A phenylalanine on a β-strand stands out in this site on the RQC P-site tRNA stabilizing factor, where it shares the surface with other hydrophobic residues and many arginines and lysines. The binder is a nanobody, numbered sequentially along its chain.

Target: MRLDKYLKVSRLIKRRTVANEACDAGRVMINGRPAKASADIKPGDSITISFGNREVKVEVLSVQETVRKEEAKEMFRYL

Starting nanobody: QVQLQESGGGLVQPGGSLTLSCAASGYTISDLTMGWFRQAPGKENEGVAAIQVDDGDTTYADSVKGRFTISRDNAKDTVYLRMNSLKPEDTAIYYCASSLIRLPLGSGYRYWGQGTQVTVSS

Predicted starting complex, target first:
Amino acid sequence: MRLDKYLKVSRLIKRRTVANEACDAGRVMINGRPAKASADIKPGDSITISFGNREVKVEVLSVQETVRKEEAKEMFRYL
Amino acid sequence: QVQLQESGGGLVQPGGSLTLSCAASGYTISDLTMGWFRQAPGKENEGVAAIQVDDGDTTYADSVKGRFTISRDNAKDTVYLRMNSLKPEDTAIYYCASSLIRLPLGSGYRYWGQGTQVTVSS
């Protein structure tokens, strides 16, 4: 699944444009490496999102294309 | 840029109630995680309540469950913290915080208000 789609479907970042801007600015990493919005995401990957001098790290648990709103928070866990 | 302004703090007796407000500007709050944090004298900053504004999902610190309620008014770009059954240990400076990322109570909040004082004393 594309990284930008995953961020939106999981509701980690609610707006697609915010997700794309973060990826373009190098603020999103997959497994410790900066990733483009088009990068592929799979279960077991770690995602790090940087906003300012703070980081948020999650593990990808599932990559389902369509999830209910209440199920989206189960697609990842915070590290 | 998100700008946050708290209001509604003050002096209240034990058992009393207050409602804090946090007005956001620069972003529509429906895209944000919003949280309330507090810092009592001599203590570390702690998370009190958070809301995922788009779906209304809430999280509370154990110390405030059943007494405090976080809510939102998306039309006014404002979140509220209704505090009931206040205790002297609730005395603190209360901060509103927000993030563009879905966050639990904890770290990662980027934007912070200036704080509002809540004092619970007889």

All structures and outcomes here come from computed predictions, not measurements, and real binding may differ. Each step makes one or more swaps in the reference, the best design so far. The first reference is the starting nanobody, which has no reliable pose on the target.

Step 1. Is R102K/P104K, in the binder's CDR3, predicted to weaken binding?

Result: Yes, it is. Neither design docks convincingly, so there are no contacts to compare. The pair adds positive charge, which may be unwelcome at such a basic site, but the two swaps cannot be judged separately.

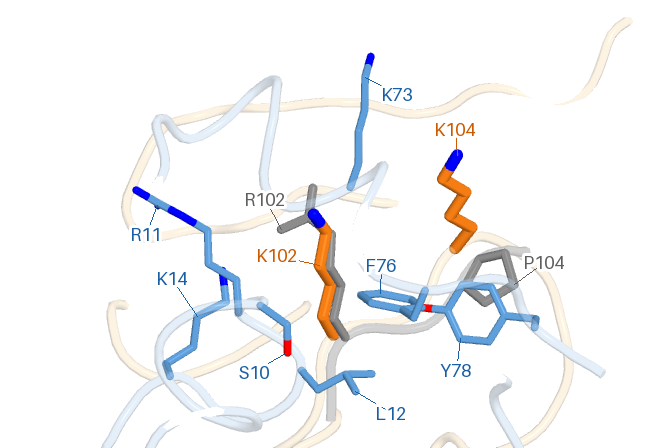
R102K/P104K near target R11, L12, K73 and Y78, with old side chains gray, new ones orange and target residues blue. The close-ups each come from a single predicted structure, whose polar contacts are dashed; the text follows the consensus of the predictions, so the two can differ.

Step 2. Would G108P, in CDR3, be worth keeping for binding?

Result: Not especially; predicted binding barely changes. The glycine has no dependable placement, whereas the proline rests against target R54. That contact brings no clear advantage, and the reference keeps G108.

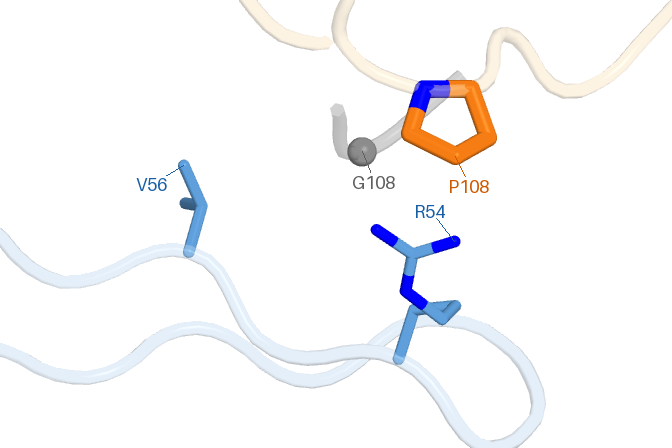
G108P beside target R54 and V56.

Step 3. Which label fits R102Y in CDR3: beneficial, detrimental or neutral?

Result: Detrimental, by prediction. The pose stays uncertain, so contacts offer no explanation. Tyrosine removes a positive charge, which suggests that making the binder less basic is not enough in itself.

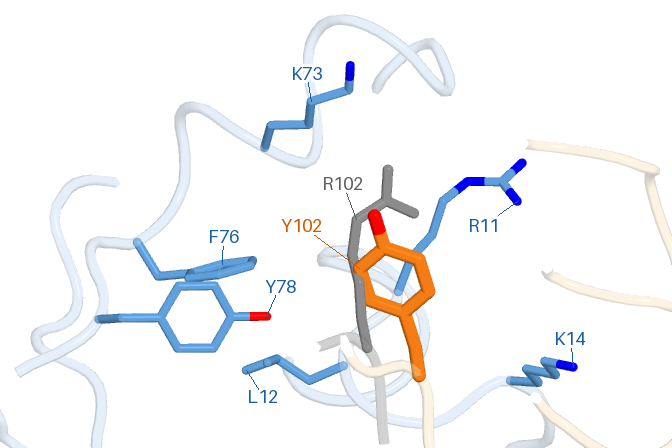
R102Y near target R11, L12, F76 and Y78.

Step 4. Can D55Y, in CDR2, be regarded as beneficial for engaging the target?

Result: No, it is predicted to be detrimental. Neither version settles on the site. Trading a small acid for a bulky ring may cost some general attraction to the target's basic residues.

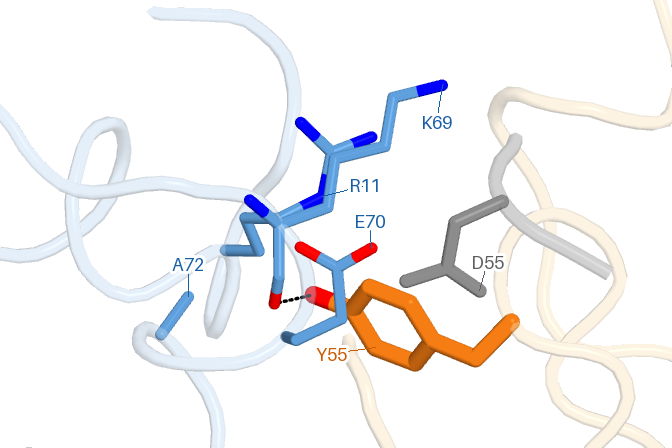
D55Y near target R11, K69 and E70.

Step 5. Does L100V/R102Y, in CDR3, weaken binding in the model?

Result: Yes, it does. Again no trustworthy pose emerges. R102Y is already unfavorable alone, so this step shows only that shortening L100 to valine does not rescue it.

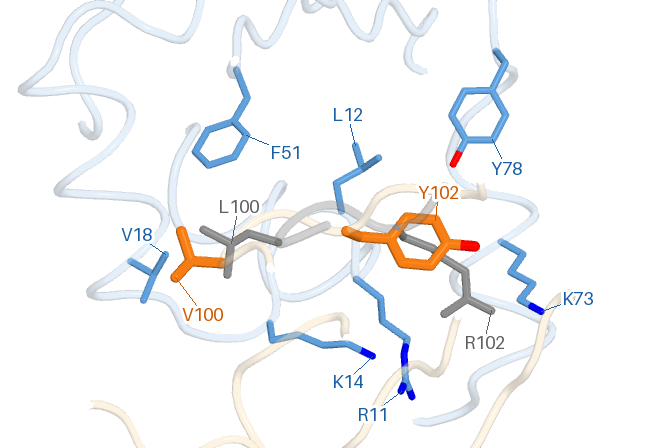
L100V/R102Y with target R11, L12, V18 and F51.

Step 6. If L103M were adopted in CDR3, would it be worth keeping?

Result: Not especially; modelled binding is about the same. One hydrophobic side chain replaces a similar, less flexible one, and the placement remains unresolved. L103 stays.

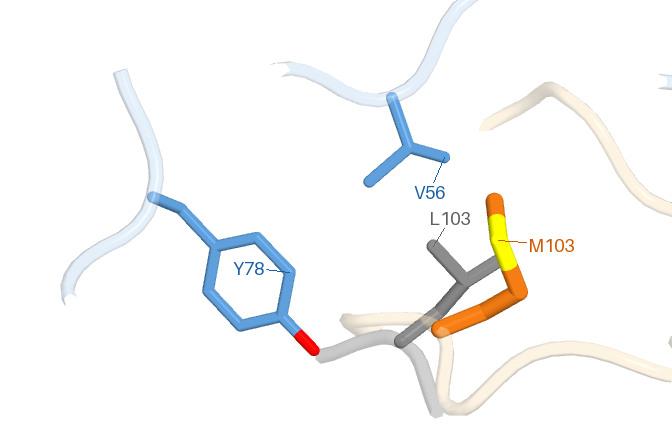
L103M near target V56 and Y78.

Step 7. Is D55R, in CDR2, beneficial, detrimental or neutral?

Result: Detrimental to predicted binding. There is no firm pose to inspect. However, arginine and tyrosine at this position both remove a negative charge and add bulk, and either effect could explain why aspartate does better.

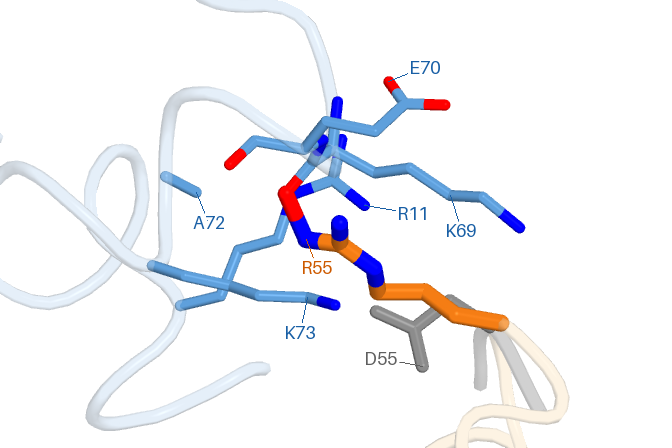
D55R near target R11, K69, E70 and K73.

Step 8. Can Y27V, in CDR1, be counted as a benefit?

Result: No, the prediction is that it harms binding. A small branched side chain replaces the aromatic ring and its hydroxyl. With both designs poorly placed, the contacts cannot say why this matters, and the starting nanobody remains the reference.

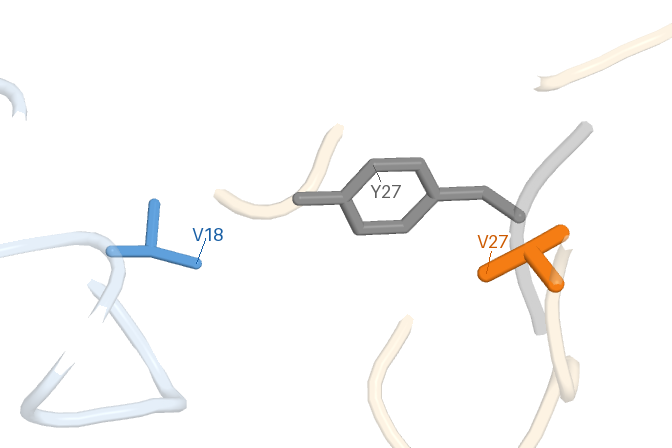
Y27V near target V18.

Step 9. Is S30D, in CDR1, expected to weaken binding?

Result: No, it is expected to strengthen it. The serine design has no settled pose, but D30 forms a salt bridge with target R15 and lies against V18. A carboxylate complements the arginine on this basic loop and plausibly anchors the nanobody. The S30D design becomes the reference.

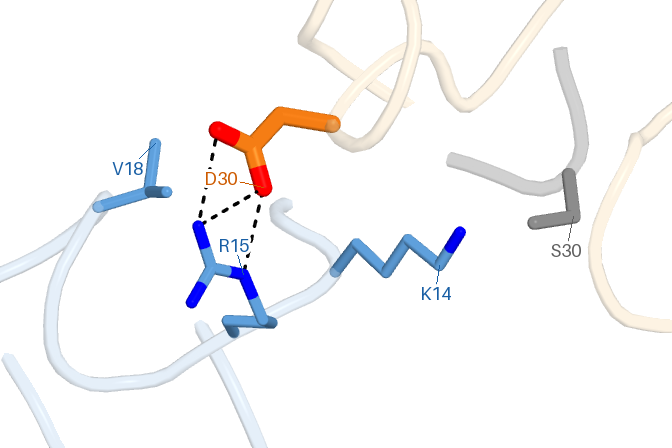
S30D with target K14, R15 and V18, the old binder laid onto the new pose.

Step 10. Would Y27M, in CDR1, be worth adopting?

Result: No, predicted binding declines with it. Y27 has no consistent target contact in the reference, yet the methionine variant loses its reliable pose. Since valine also does worse, the tyrosine may support the shape of CDR1, though the contacts do not show this.

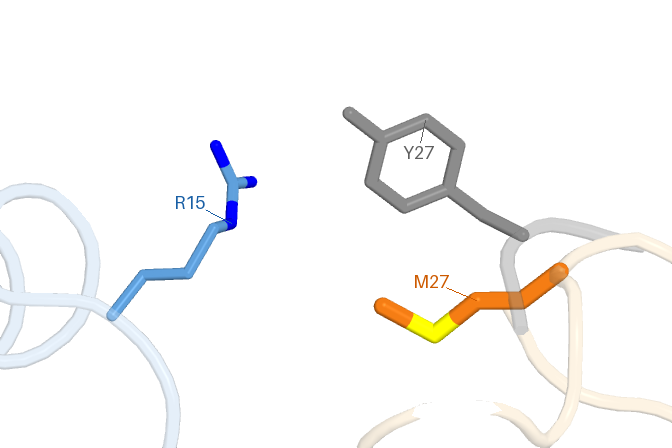
Y27M near target R15, the variant laid onto the earlier design's pose.

Step 11. Choose one label for D31P/L103R, in CDR1 and CDR3: beneficial, detrimental or neutral.

Result: Strongly detrimental, in the prediction. In the reference, D31 only grazes target K14 and L103 sits against V56; the variant no longer docks with confidence. Proline removes an acid and constrains the backbone, while arginine brings charge to a hydrophobic contact. Either could be responsible.

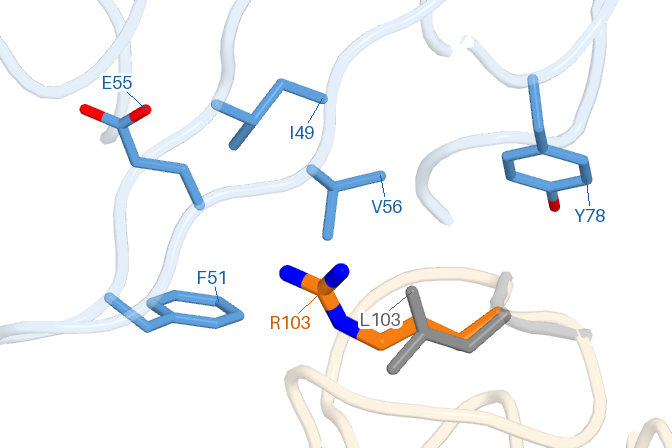
L103R among target I49, F51, V56 and Y78, the variant laid onto the earlier design's pose.

Step 12. Can D30E/P104E, in CDR1 and CDR3, be regarded as beneficial?

Result: No, it is modelled as detrimental. The reference has D30 paired with target R15 and touching V18, and P104 lying on Y78. With the two glutamates, the pose becomes doubtful. The longer acid may fit R15 less well, or Y78 may need the nonpolar proline ring. Extra negative charge is evidently no guarantee.

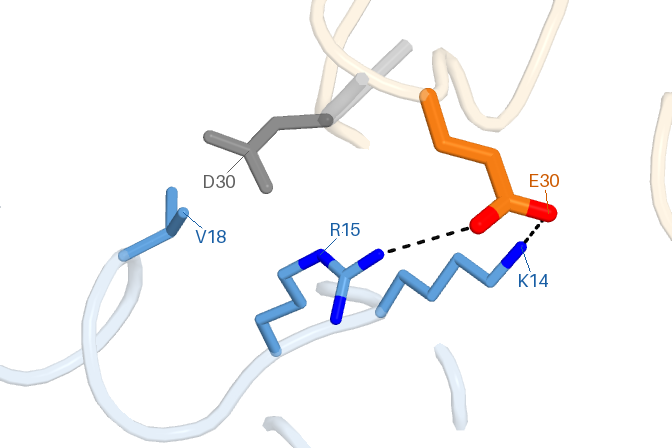
D30E beside target K14, R15 and V18.

Step 13. Is R110Q, in CDR3, predicted to weaken binding?

Result: No, it is predicted to strengthen it. Both side chains lie against target F51. Glutamine keeps that contact without a positive charge, which probably eases repulsion from basic target residues such as R54. The reference now carries S30D/R110Q.

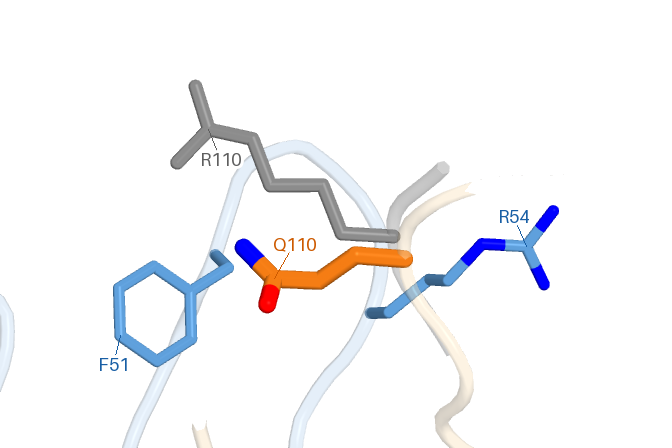
R110Q beside target F51 and R54.

Step 14. If D57S were adopted in CDR2, would it be worth keeping?

Result: No, computed binding falls. D57 forms a salt bridge with target K73, whereas serine makes no lasting contact. The binder also loses the bridge from D54 to target R11, and the packing of L100 on F51 and I101 on V56. The charge pair at K73 therefore seems to steady the wider interface.

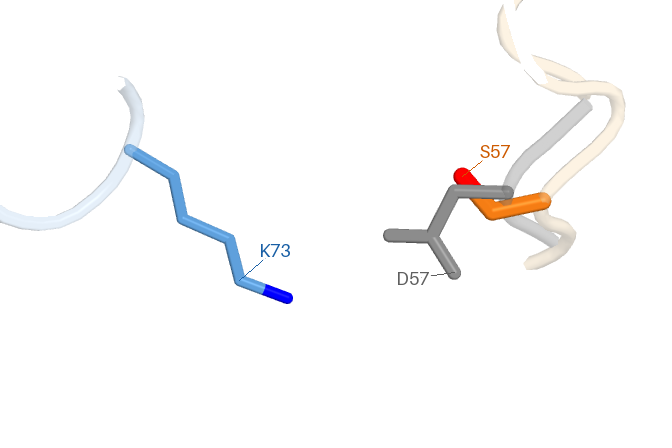
D57S near target K73.

Step 15. Which label suits Y109F/Q110D in CDR3: beneficial, detrimental or neutral?

Result: Detrimental, and by a large predicted margin. Beforehand, Y109 makes a backbone hydrogen bond with target R54 and Q110 rests on F51; afterwards there is no credible pose. A short, charged aspartate is probably a poor partner for the F51 ring, but loss of the tyrosine hydroxyl may also contribute.

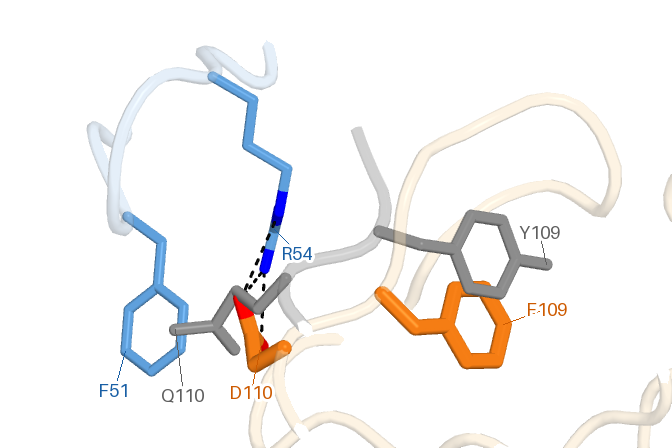
Y109F/Q110D near target F51 and R54.

Step 16. Can L100I, in CDR3, be considered beneficial for engaging the target?

Result: Yes, it is predicted to be beneficial. Leucine and isoleucine both contact target F51, and the salt bridge between binder D54 and target R11 disappears, so the contacts alone do not explain the gain. Isoleucine may fit the hydrophobic surface or support the loop better. The reference becomes S30D/L100I/R110Q.

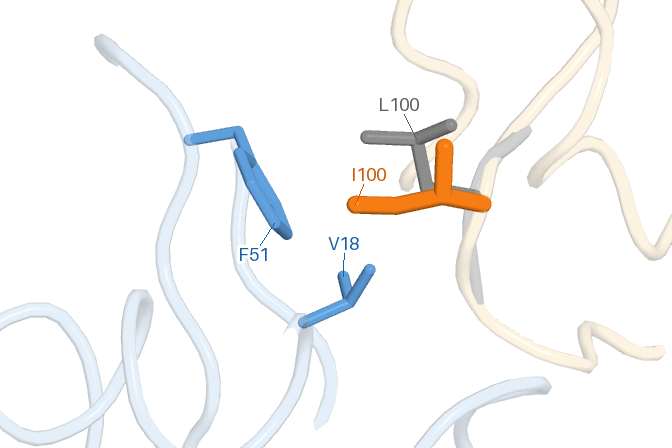
L100I beside target V18 and F51.

Step 17. Does G108S/Q110M, in CDR3, weaken modelled binding?

Result: No, it strengthens it. G108 only brushes target R54 and E55, while serine packs against R54. Methionine takes over the contact with F51, offering the ring a flexible, nonpolar partner.

Elsewhere, binder D54 regains its salt bridge with target R11. Binder R102 is no longer close to the like charge of K73, although it loses its packing on R11, and D30 loses its packing on V18. Neither swap is tested alone, and proline also reaches R54 in step 2 without a gain, so the credit stays with the pair. Both swaps are kept.

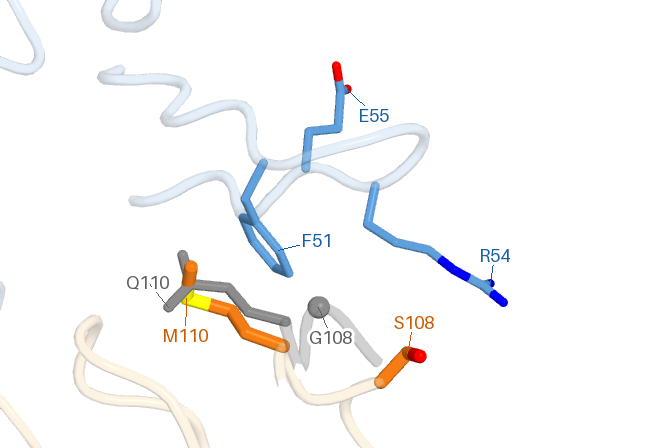
G108S/Q110M with target F51, R54 and E55.

The best design overall is S30D/L100I/G108S/R110M. It has a confidently modelled interface and is predicted to bind far better than the start.

Final nanobody: QVQLQESGGGLVQPGGSLTLSCAASGYTIDDLTMGWFRQAPGKENEGVAAIQVDDGDTTYADSVKGRFTISRDNAKDTVYLRMNSLKPEDTAIYYCASSIIRLPLGSSYMYWGQGTQVTVSS

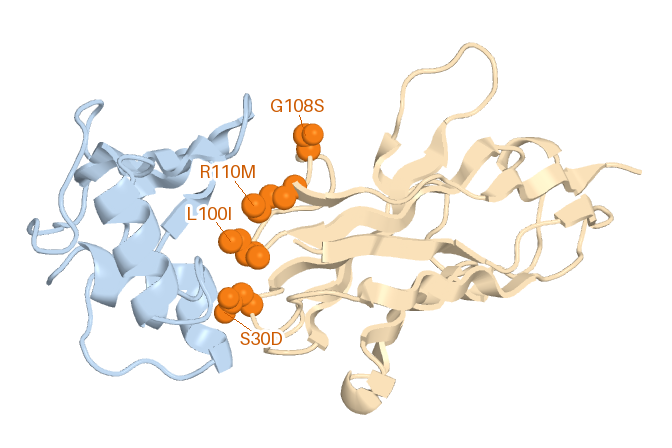
The final complex, with the target pale blue, the binder pale orange and side chains that differ from the start as orange spheres.

For this target, the predictions favor a binder that combines hydrophobic packing with well-placed acids. CDR3 covers the target's strands: I101 lies on I49 and F51, L103 on F51 and V56, M110 on F51, and P104 on Y78. Nonpolar side chains suit these positions, with isoleucine preferred at 100 and a small serine at 108 resting on target R54. Binder R102 packs against target L12 and makes backbone hydrogen bonds with L12 and Y78, and no variant that replaces it does as well.

The predictions also favor aspartates that meet the target's basic residues: D30 with R15, D54 with R11, and D57 with K73. Binder D54 adds a backbone hydrogen bond with target K69. In CDR1, Y27 hydrogen-bonds to target R15, I29 makes a backbone hydrogen bond with K14, and L32 lies against I13 and K14.

On these predictions, avoid giving up binder Y27, D55 or D57, and prefer an uncharged side chain at 110. Be wary too of charge of either sign at 103 and 104, although that evidence comes only from paired swaps. Acids appear most useful where they reach a particular arginine or lysine, leaving the target's aromatic rings to nonpolar partners.